The starting design is a 113-residue nanobody (VHH) that sets its three binding loops, CDR1 to CDR3, against strands and nearby loops of its target, a ParB/Sulfiredoxin domain-containing protein from Alphaproteobacteria.

Target sequence: MQTLKIKRYRVPVIGLQKHVDPLKGRLWGCDAITEAEIRTAVAARQFETEAWDSASANLQGPSGRDFHIRRVAHFVESGLPNDKHSIQLDLQRQPDGSEIGVMNGNHRIAAAIVRGDAHVEALLYVWDRVDISRLLPGAVET

Starting nanobody: QVQLQESGGGLVQPGGSLRLSCAASGTIDSLSALGWYRQAPGKERELVASILPNGRLHYAESVEGRFTISRDNVKNTLYLQMNSLKPEDTAMYYCRDMLEESWGQGTQVTVSS

In silico complex, binder last:
């Protein structure tokens, strides 16, 4: 029987990057986004403060790339919000073959990478028999 | 906090159908995971079906193909359509906002000839 537990963890960014790299742009259907582009947007104060998940289909694909840059820049400048729902990770095989899915928080993860953060706070969706220490070495339940 | 109220339970013959509803007193967070659990007499409460924030659905093996979970964000309601009911589906059914750790009060489903 498959069970699901939702647990809060502090997750090393280096380990998470082995599974999730939003800056490559594949999940957004756009060309890869560089750290330099993010830092340029920060310097130019080009921020997007509204979430993209408000059902805008126009944000998928190449036309949304500038939005994603400004959204990541927003979190680089302001820091990651300390709220319980901001990053949610699904610890099961995804349709694309990856072992971890991001249900929310791709821009926050990208920002943590650009900022050089050591960890992020995340809710982990832990399915039966998942070995968290194998998938995310150094992750600690909080 | 949002309060949850289940309804739609009852007595039904094997092979019958029921539709459970879970009404919320307020807006459920769009990032919440929602689920239906059940507890048969003398057993632990078990997850029956869930719907994750990204829309992915999961079902217990014992109910897959027979039960369907769905969500109506306009009505702020979670549903469980139960078809081809069996005596072993007899249980108290609970809905849950899994991120807020909220439980409903339960609705009884009894499958008996």
């Amino acid at each position: 029987m498959q069970t699901l537990k939702i647990k809060r963890y502090r997750v090393p960014v280096i380990g998470l990057q082995k599974h999730v790299d939003p800056l490559k742009g594949r999940l957004w259907g756009c060309d890869a986004i560089t750290e330099a582009e993010i830092r340029t947007a920060v310097a130019a104060r080009q921020f997007e403060t509204e979430a993209w998940d408000s059902a805008s289909a126009n944000l998928q694909g190449p036309s949304g790339r500038d939005f994603h840059i400004r959204r990541v820049a927003h979190f680089v400048e302001s820091g990651l919000p300390n709220d319980k729902h901001s990053i949610q990770l699904d610890l099961q095989r995804q349709p694309d073959g990856s072992e971890i899915g991001v249900m929310n928080g791709n821009h926050r993860i990208a920002a943590a990478i650009v900022r050089g953060d050591a960890h992020v706070e995340a809710l982990l969706y832990v399915w039966d028999r998942v070995d968290i220490s194998r998938l995310l070495p150094g992750a600690v339940e909080t | 906090q949002v309060q949850l109220q289940e309804s739609g339970g009852g007595l039904v013959q094997p092979g019958g159908s029921l539709r459970l509803s879970c009404a919320a007193s307020g807006t459920i967070d769009s990032l919440s995971a929602l689920g239906w659990y059940r507890q048969a007499p003398g057993k632990e409460r078990e997850l029956v079906a869930s719907i994750l924030p990204n829309g992915r659905l999961h079902y217990a093996e014992s109910v897959e193909g027979r039960f369907t979970i769905s969500r109506d964000n306009v009505k702020n309601t979670l549903y469980l359509q139960m078809n081809s009911l069996k005596p072993e589906d007899t249980a108290m059914y609970y809905c849950r906002d899994m991120l807020e750790e909220s439980w409903g009060q339960g609705t009884q489903v009894t499958v008996s000839s």

Residues are numbered sequentially along each chain, without an antibody numbering scheme. CDR1 lies by the target's H85, Q88, N104 and Y125. CDR2 covers target M103, Y125 and W127 and reaches D90, while CDR3 meets target L4, I6 and L123. Nothing here is measured in a lab: all structures and outcomes come from a predictive model. Each candidate is built from and compared with the best design so far, called the parent sequence.

Problem: Binder L52, in CDR2, rests against the target's M103 and Y125. What does the substitution L52N do?

Solution: It is predicted to be very harmful, and the parent sequence stays. The model cannot place this candidate reliably, so there are no new contacts to read. Asparagine is close to leucine in size, which suggests that the trouble is a polar amide among nonpolar and aromatic neighbors.

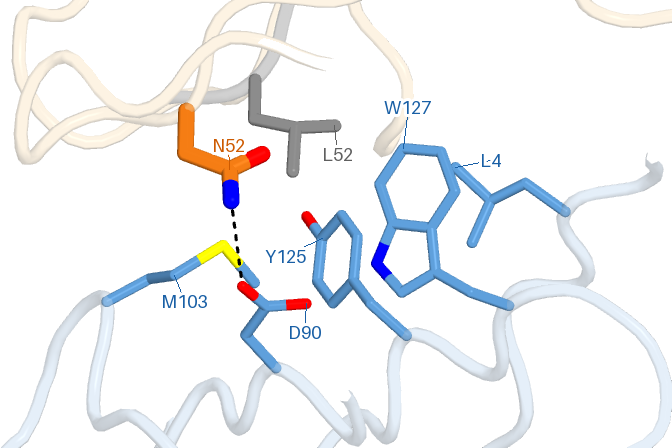
L52N among target L4, D90, M103, Y125 and W127, with the old side chain in gray, the new one in orange and target residues in blue. Each close-up shows one of several predicted models, with close polar atoms joined by dashes; the text counts only contacts that most of the models share.

Problem: In CDR1, binder L31 touches target H85 and N104, and its backbone hydrogen-bonds to target Q88. How does L31F fare?

Solution: The candidate is predicted to bind more weakly and is set aside. F31 keeps the backbone bond and the N104 contact but loses H85. Elsewhere, binder R56 gains a contact with target Q92, while binder E100 loses its salt bridge to target K84. The larger ring may nudge the loops out of position.

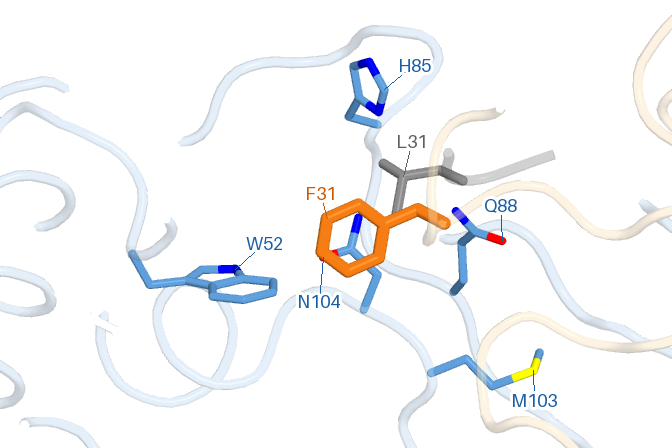
L31F beside target H85, Q88 and N104.

Problem: Binder D29, in CDR1, hydrogen-bonds to target H85, and binder L99, in CDR3, lies against target I6, H85 and L123. What follows from D29G together with L99R?

Solution: The pair is computed to be unfavorable and is dropped. No dependable bound arrangement emerges. Glycine removes a hydrogen-bonding side chain, and arginine brings charge to a mostly hydrophobic patch, so either could be responsible.

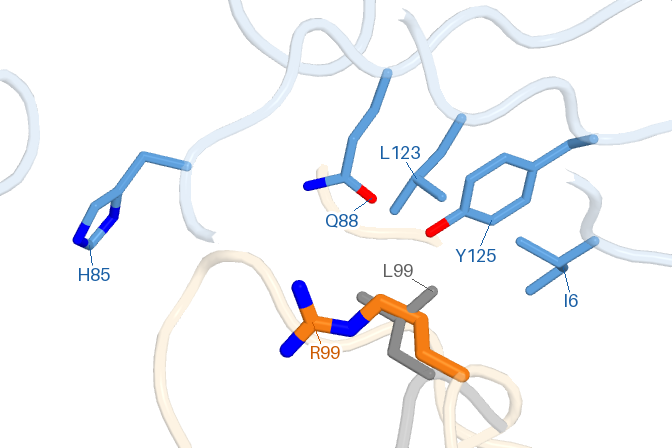
L99R near target I6, H85 and L123.

Problem: The methyl group of binder A33, in CDR1, sits against target Y125. What is the effect of A33E?

Solution: By the model, this candidate is much less likely to bind, and it is discarded with its placement unresolved. Glutamate is both longer than alanine and charged, so it may crowd the tyrosine or lose contact with water without finding a partner.

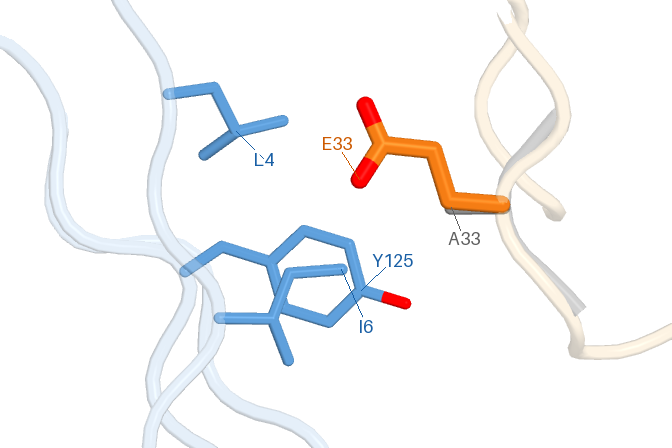
A33E, overlaid on the parent's pose, with target L4, I6 and Y125.

Problem: Binder L52 still lies on target M103 and Y125. What happens with L52D?

Solution: The substitution is predicted to weaken binding greatly, so leucine stays. As with asparagine, the model finds no convincing complex. Both results point to a site that prefers a hydrophobic side chain, and burying a carboxylate is generally costly.

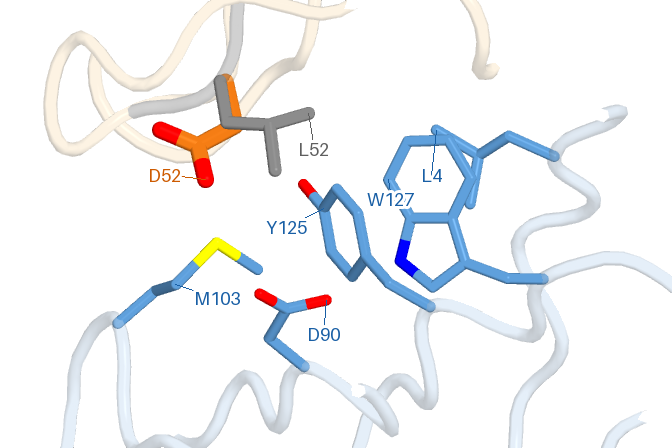
L52D, overlaid on the parent's pose, with target D90, M103, Y125 and W127.

Problem: Binder L31 contacts target H85, Q88 and N104, while binder L99 contacts target I6, H85 and L123. How does a candidate carrying L31H and L99M compare?

Solution: It is predicted to bind more weakly, and neither substitution is kept. Its geometry is too uncertain to interpret. Histidine is more polar than leucine and methionine is more flexible, but their effects cannot be separated here.

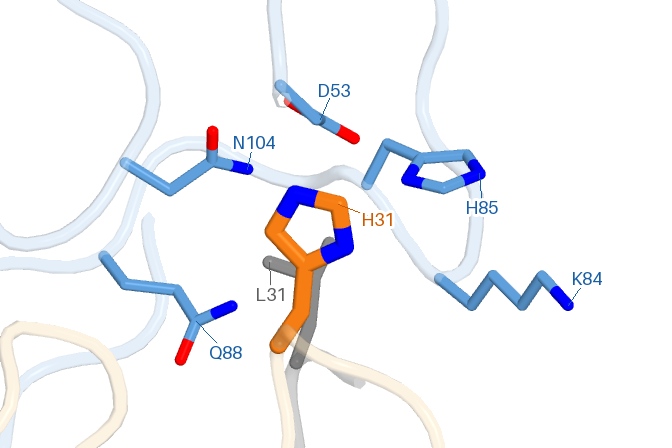
L31H near target K84, H85, Q88 and N104.

Problem: Binder D29 makes its hydrogen bond to target H85 from CDR1. What does D29Q do?

Solution: It is predicted to be harmful, and the parent sequence stands. The model offers no trustworthy view of the new contacts. Glutamine can also form hydrogen bonds, so aspartate's charge or shorter reach may be what matters.

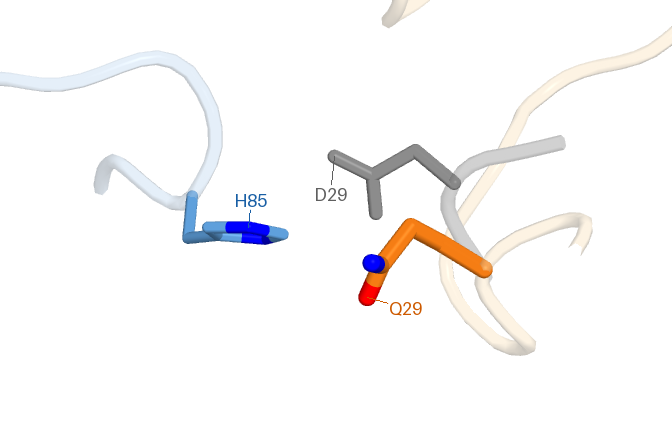
D29Q next to target H85.

Problem: Binder N54, in CDR2, leans on target M103. What comes of N54A?

Solution: The substitution is predicted to be helpful and enters the parent sequence. A54 still touches M103, and binder R56 now does too. A methyl group probably suits the nonpolar methionine better than an amide does, and it may leave room for the arginine to settle closer.

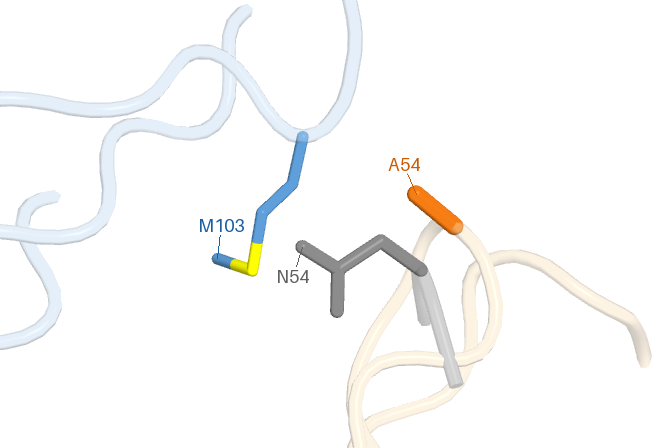
N54A next to target M103.

Problem: In the parent sequence carrying A54, binder L99 touches target I6 and L123. Does L99I, which moves the side chain's branch point, make a difference?

Solution: It is predicted to strengthen binding and is carried forward with N54A. I99 keeps both contacts and adds target H85, while binder E101 gains a salt bridge to target K7. Branching nearer the backbone may fit this patch better while preserving its hydrophobic character.

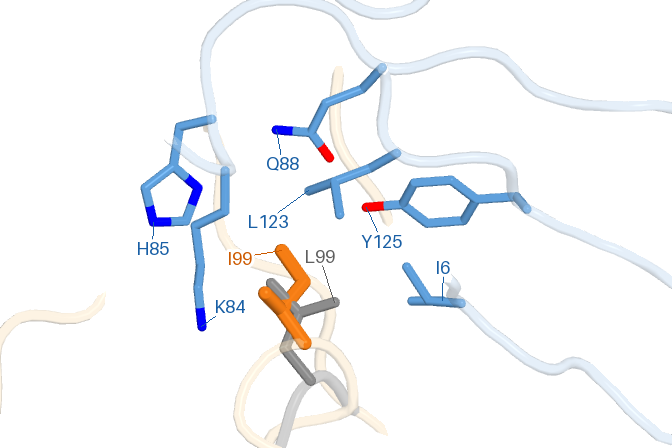
L99I among target I6, H85 and L123.

Problem: Binder P53, in CDR2, now fits against target M103 and Y125. How does P53L turn out?

Solution: It is computed to be strongly unfavorable, and proline is retained. The candidate has no well-defined position on the target. Leucine is hydrophobic too, so the loss plausibly reflects its extra reach or the removal of proline's restraint on the loop.

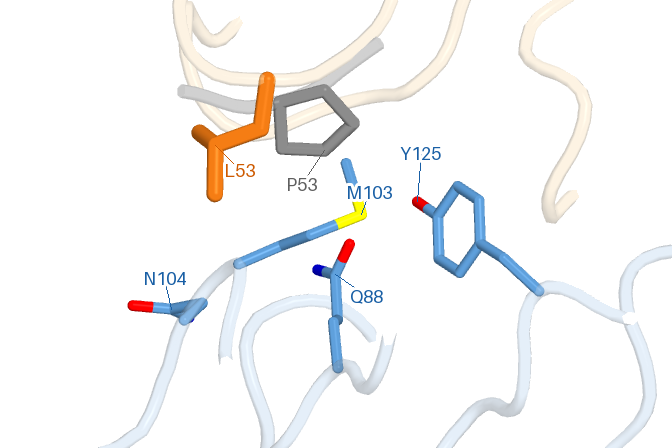
P53L with target Q88, M103, N104 and Y125.

Problem: Binder S50, in CDR2, only grazes target W127, and binder E101, in CDR3, has the salt bridge to target K7. What do S50A and E101G do together?

Solution: The candidate is predicted to bind more tightly and becomes the parent sequence, keeping A54 and I99. Neither A50 nor G101 holds a consistent contact with the target, so the contacts do not explain the gain, and neither substitution can take the credit alone. The salt bridge appears dispensable, at least in this combination.

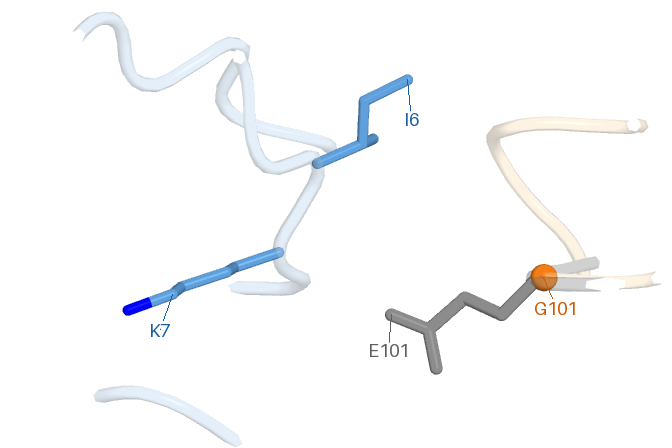
E101G near target I6 and K7.

Problem: Binder A33 remains against target Y125. What is the result of A33L, which puts a larger hydrophobic group there?

Solution: It is predicted to be severely harmful and is rejected, with no reliable complex to inspect. Since charged glutamate and nonpolar leucine both fare badly, size is the likelier shared cause. There may be room for little more than a methyl group.

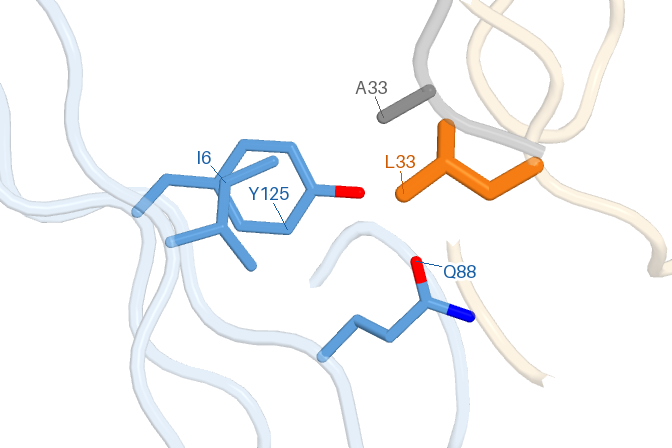
A33L with target I6, Q88 and Y125.

Problem: In CDR2, binder A54 and R56 both touch target M103. R56 also forms a salt bridge with target D90 and a hydrogen bond with target Q94. How does A54Q with R56Y fare?

Solution: The model finds this candidate less likely to bind, and it is not kept. Y56 still lies on M103 but makes neither polar interaction, and Q54 only brushes target M103 and N104. Added contacts, from binder L52 to target M103 and from binder E100 to target K84, do not make up the difference. Losing arginine's partners is a plausible cause, though Q54 may contribute.

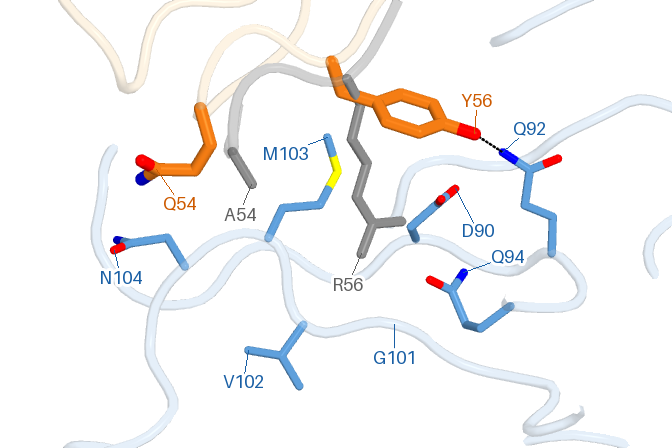
R56Y and A54Q near target D90, Q94, M103 and N104.

Problem: Binder R56 links to target D90, Q94 and M103. What does R56T do as a single substitution?

Solution: It is predicted to weaken binding, so arginine stays. T56 makes no lasting contact with the target. Threonine has a hydroxyl group, but it lacks the positive charge and is probably too short to reach these partners.

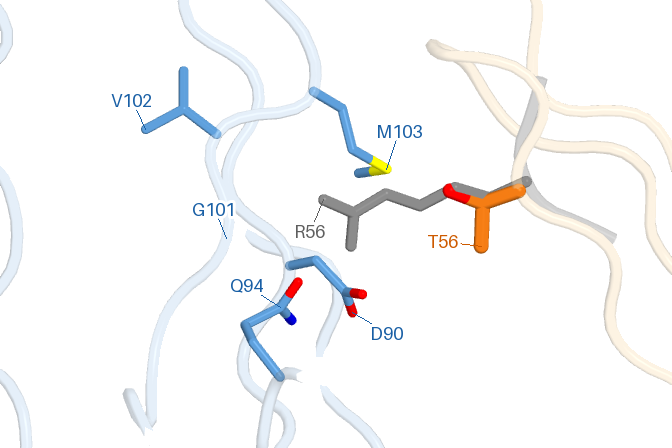
R56T with target D90, Q94 and M103.

Problem: Binder L31 touches target N104 and bonds through its backbone to target Q88, while binder P53 meets target M103 and Y125. What follows from L31T plus P53T?

Solution: The combination is computed to be highly unfavorable and is discarded. The model cannot settle on how it would sit. Two nonpolar contact residues become more polar at once, and CDR2 loses its proline, so the cost could arise in either loop or both.

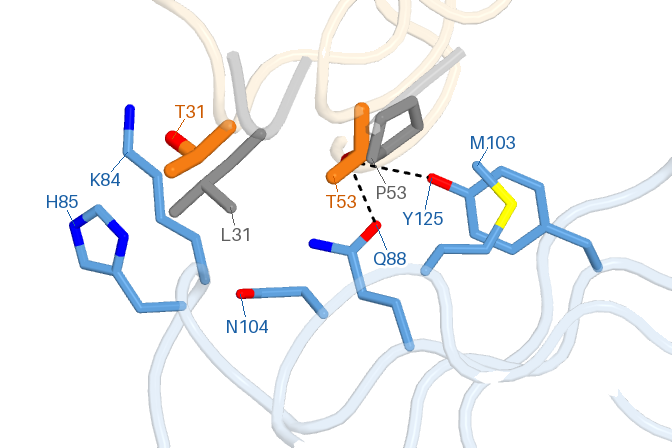
P53T and L31T among target Q88, M103, N104 and Y125.

Problem: Binder P53 presents its ring to target M103 and Y125. How does the small side chain introduced by P53S compare?

Solution: The candidate is predicted to bind more weakly, and the parent sequence is unchanged. S53 keeps M103 but loses Y125, and neighboring binder A54 also loses its contact with M103. Taken with P53L, this suggests that proline supplies both a compact contact surface and a loop shape that positions its neighbor.

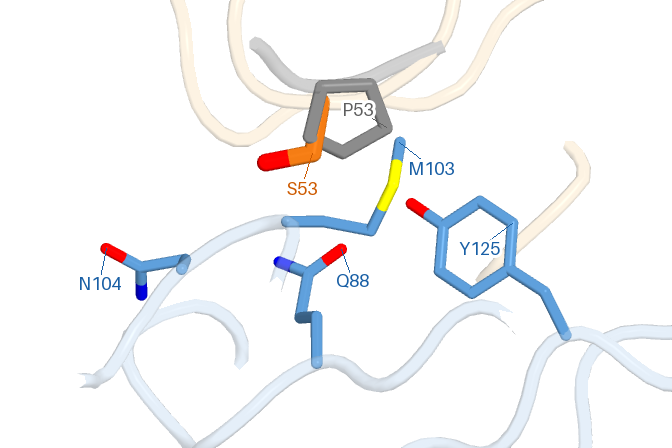
P53S beside target M103 and Y125.

Problem: Binder R56 pairs with target D90, hydrogen-bonds to target Q94 and lies along target M103. What happens with R56H?

Solution: The substitution is predicted to be harmful and is left out. H56 keeps only a glancing contact with M103. Histidine is shorter than arginine and mostly uncharged at neutral pH. Like tyrosine and threonine, it misses D90 and Q94, which suggests that this position needs both reach and positive charge.

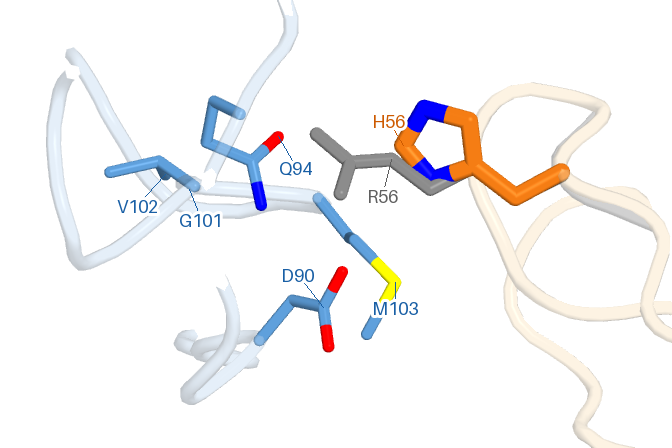
R56H near target D90, Q94 and M103.

Problem: In the current parent sequence, binder L52 nestles among target L4, Y125 and W127. What does L52P do?

Solution: It makes the nanobody far less likely to bind, by the model, and is not adopted. No credible bound structure results. Proline is nonpolar, but it lacks leucine's reach and a backbone NH, and placing it directly before binder P53 may distort CDR2.

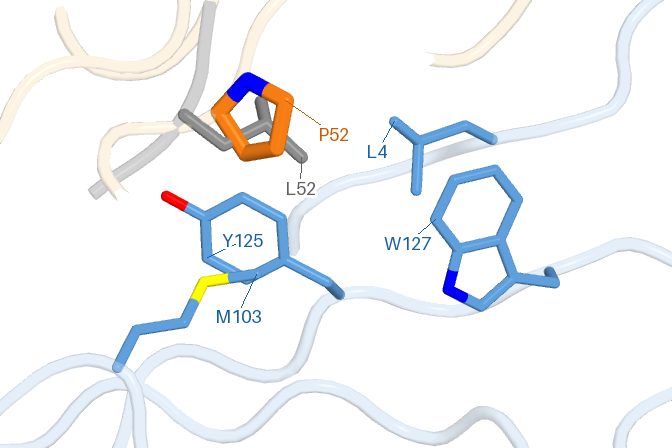
L52P among target L4, M103, Y125 and W127.

The best design overall carries S50A, N54A, L99I and E101G. It is predicted to bind much more tightly than the starting nanobody, and the model is confident about its interface.

Final nanobody: QVQLQESGGGLVQPGGSLRLSCAASGTIDSLSALGWYRQAPGKERELVAAILPAGRLHYAESVEGRFTISRDNVKNTLYLQMNSLKPEDTAMYYCRDMIEGSWGQGTQVTVSS

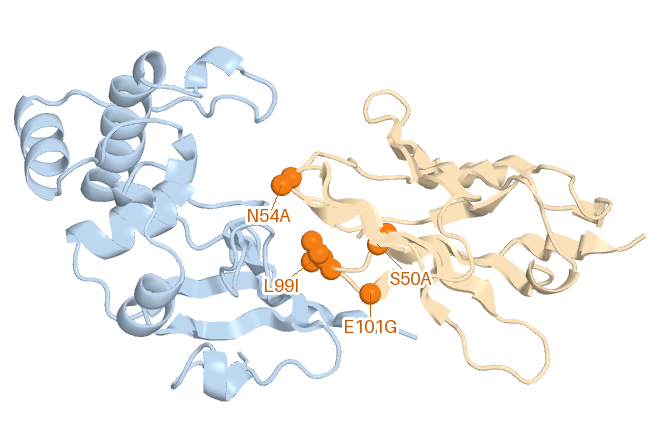
The whole final complex, with the target in pale blue, the binder in pale orange and the side chains that differ from the start as orange spheres.

Against this target, the predictions favor closely fitted nonpolar side chains over the strand surface formed by its L4, I6, M103, L123, Y125 and W127. On the binder, that means leucine at 52, proline at 53, alanine at 33 and 54, and isoleucine at 99. Binder E46, H58 and M98 add contacts near the target's N-terminus, with H58 also meeting target W127, but no candidate tests their preferences.

Beside that surface, the predictions favor binder R56, long and positively charged, to engage target D90 and Q94. They also favor keeping binder L31, with its backbone bond to target Q88, and binder D29. Binder A50 and G101 are favored as a pair, although neither has a steady partner on the target.

The changes to avoid, by the model, are polar residues or proline at binder position 52, bulk at 33, an aromatic ring at 31, and replacement of P53 or R56. Hydrophobicity alone does not appear to be enough, because each side chain also needs a size and shape that suit its site.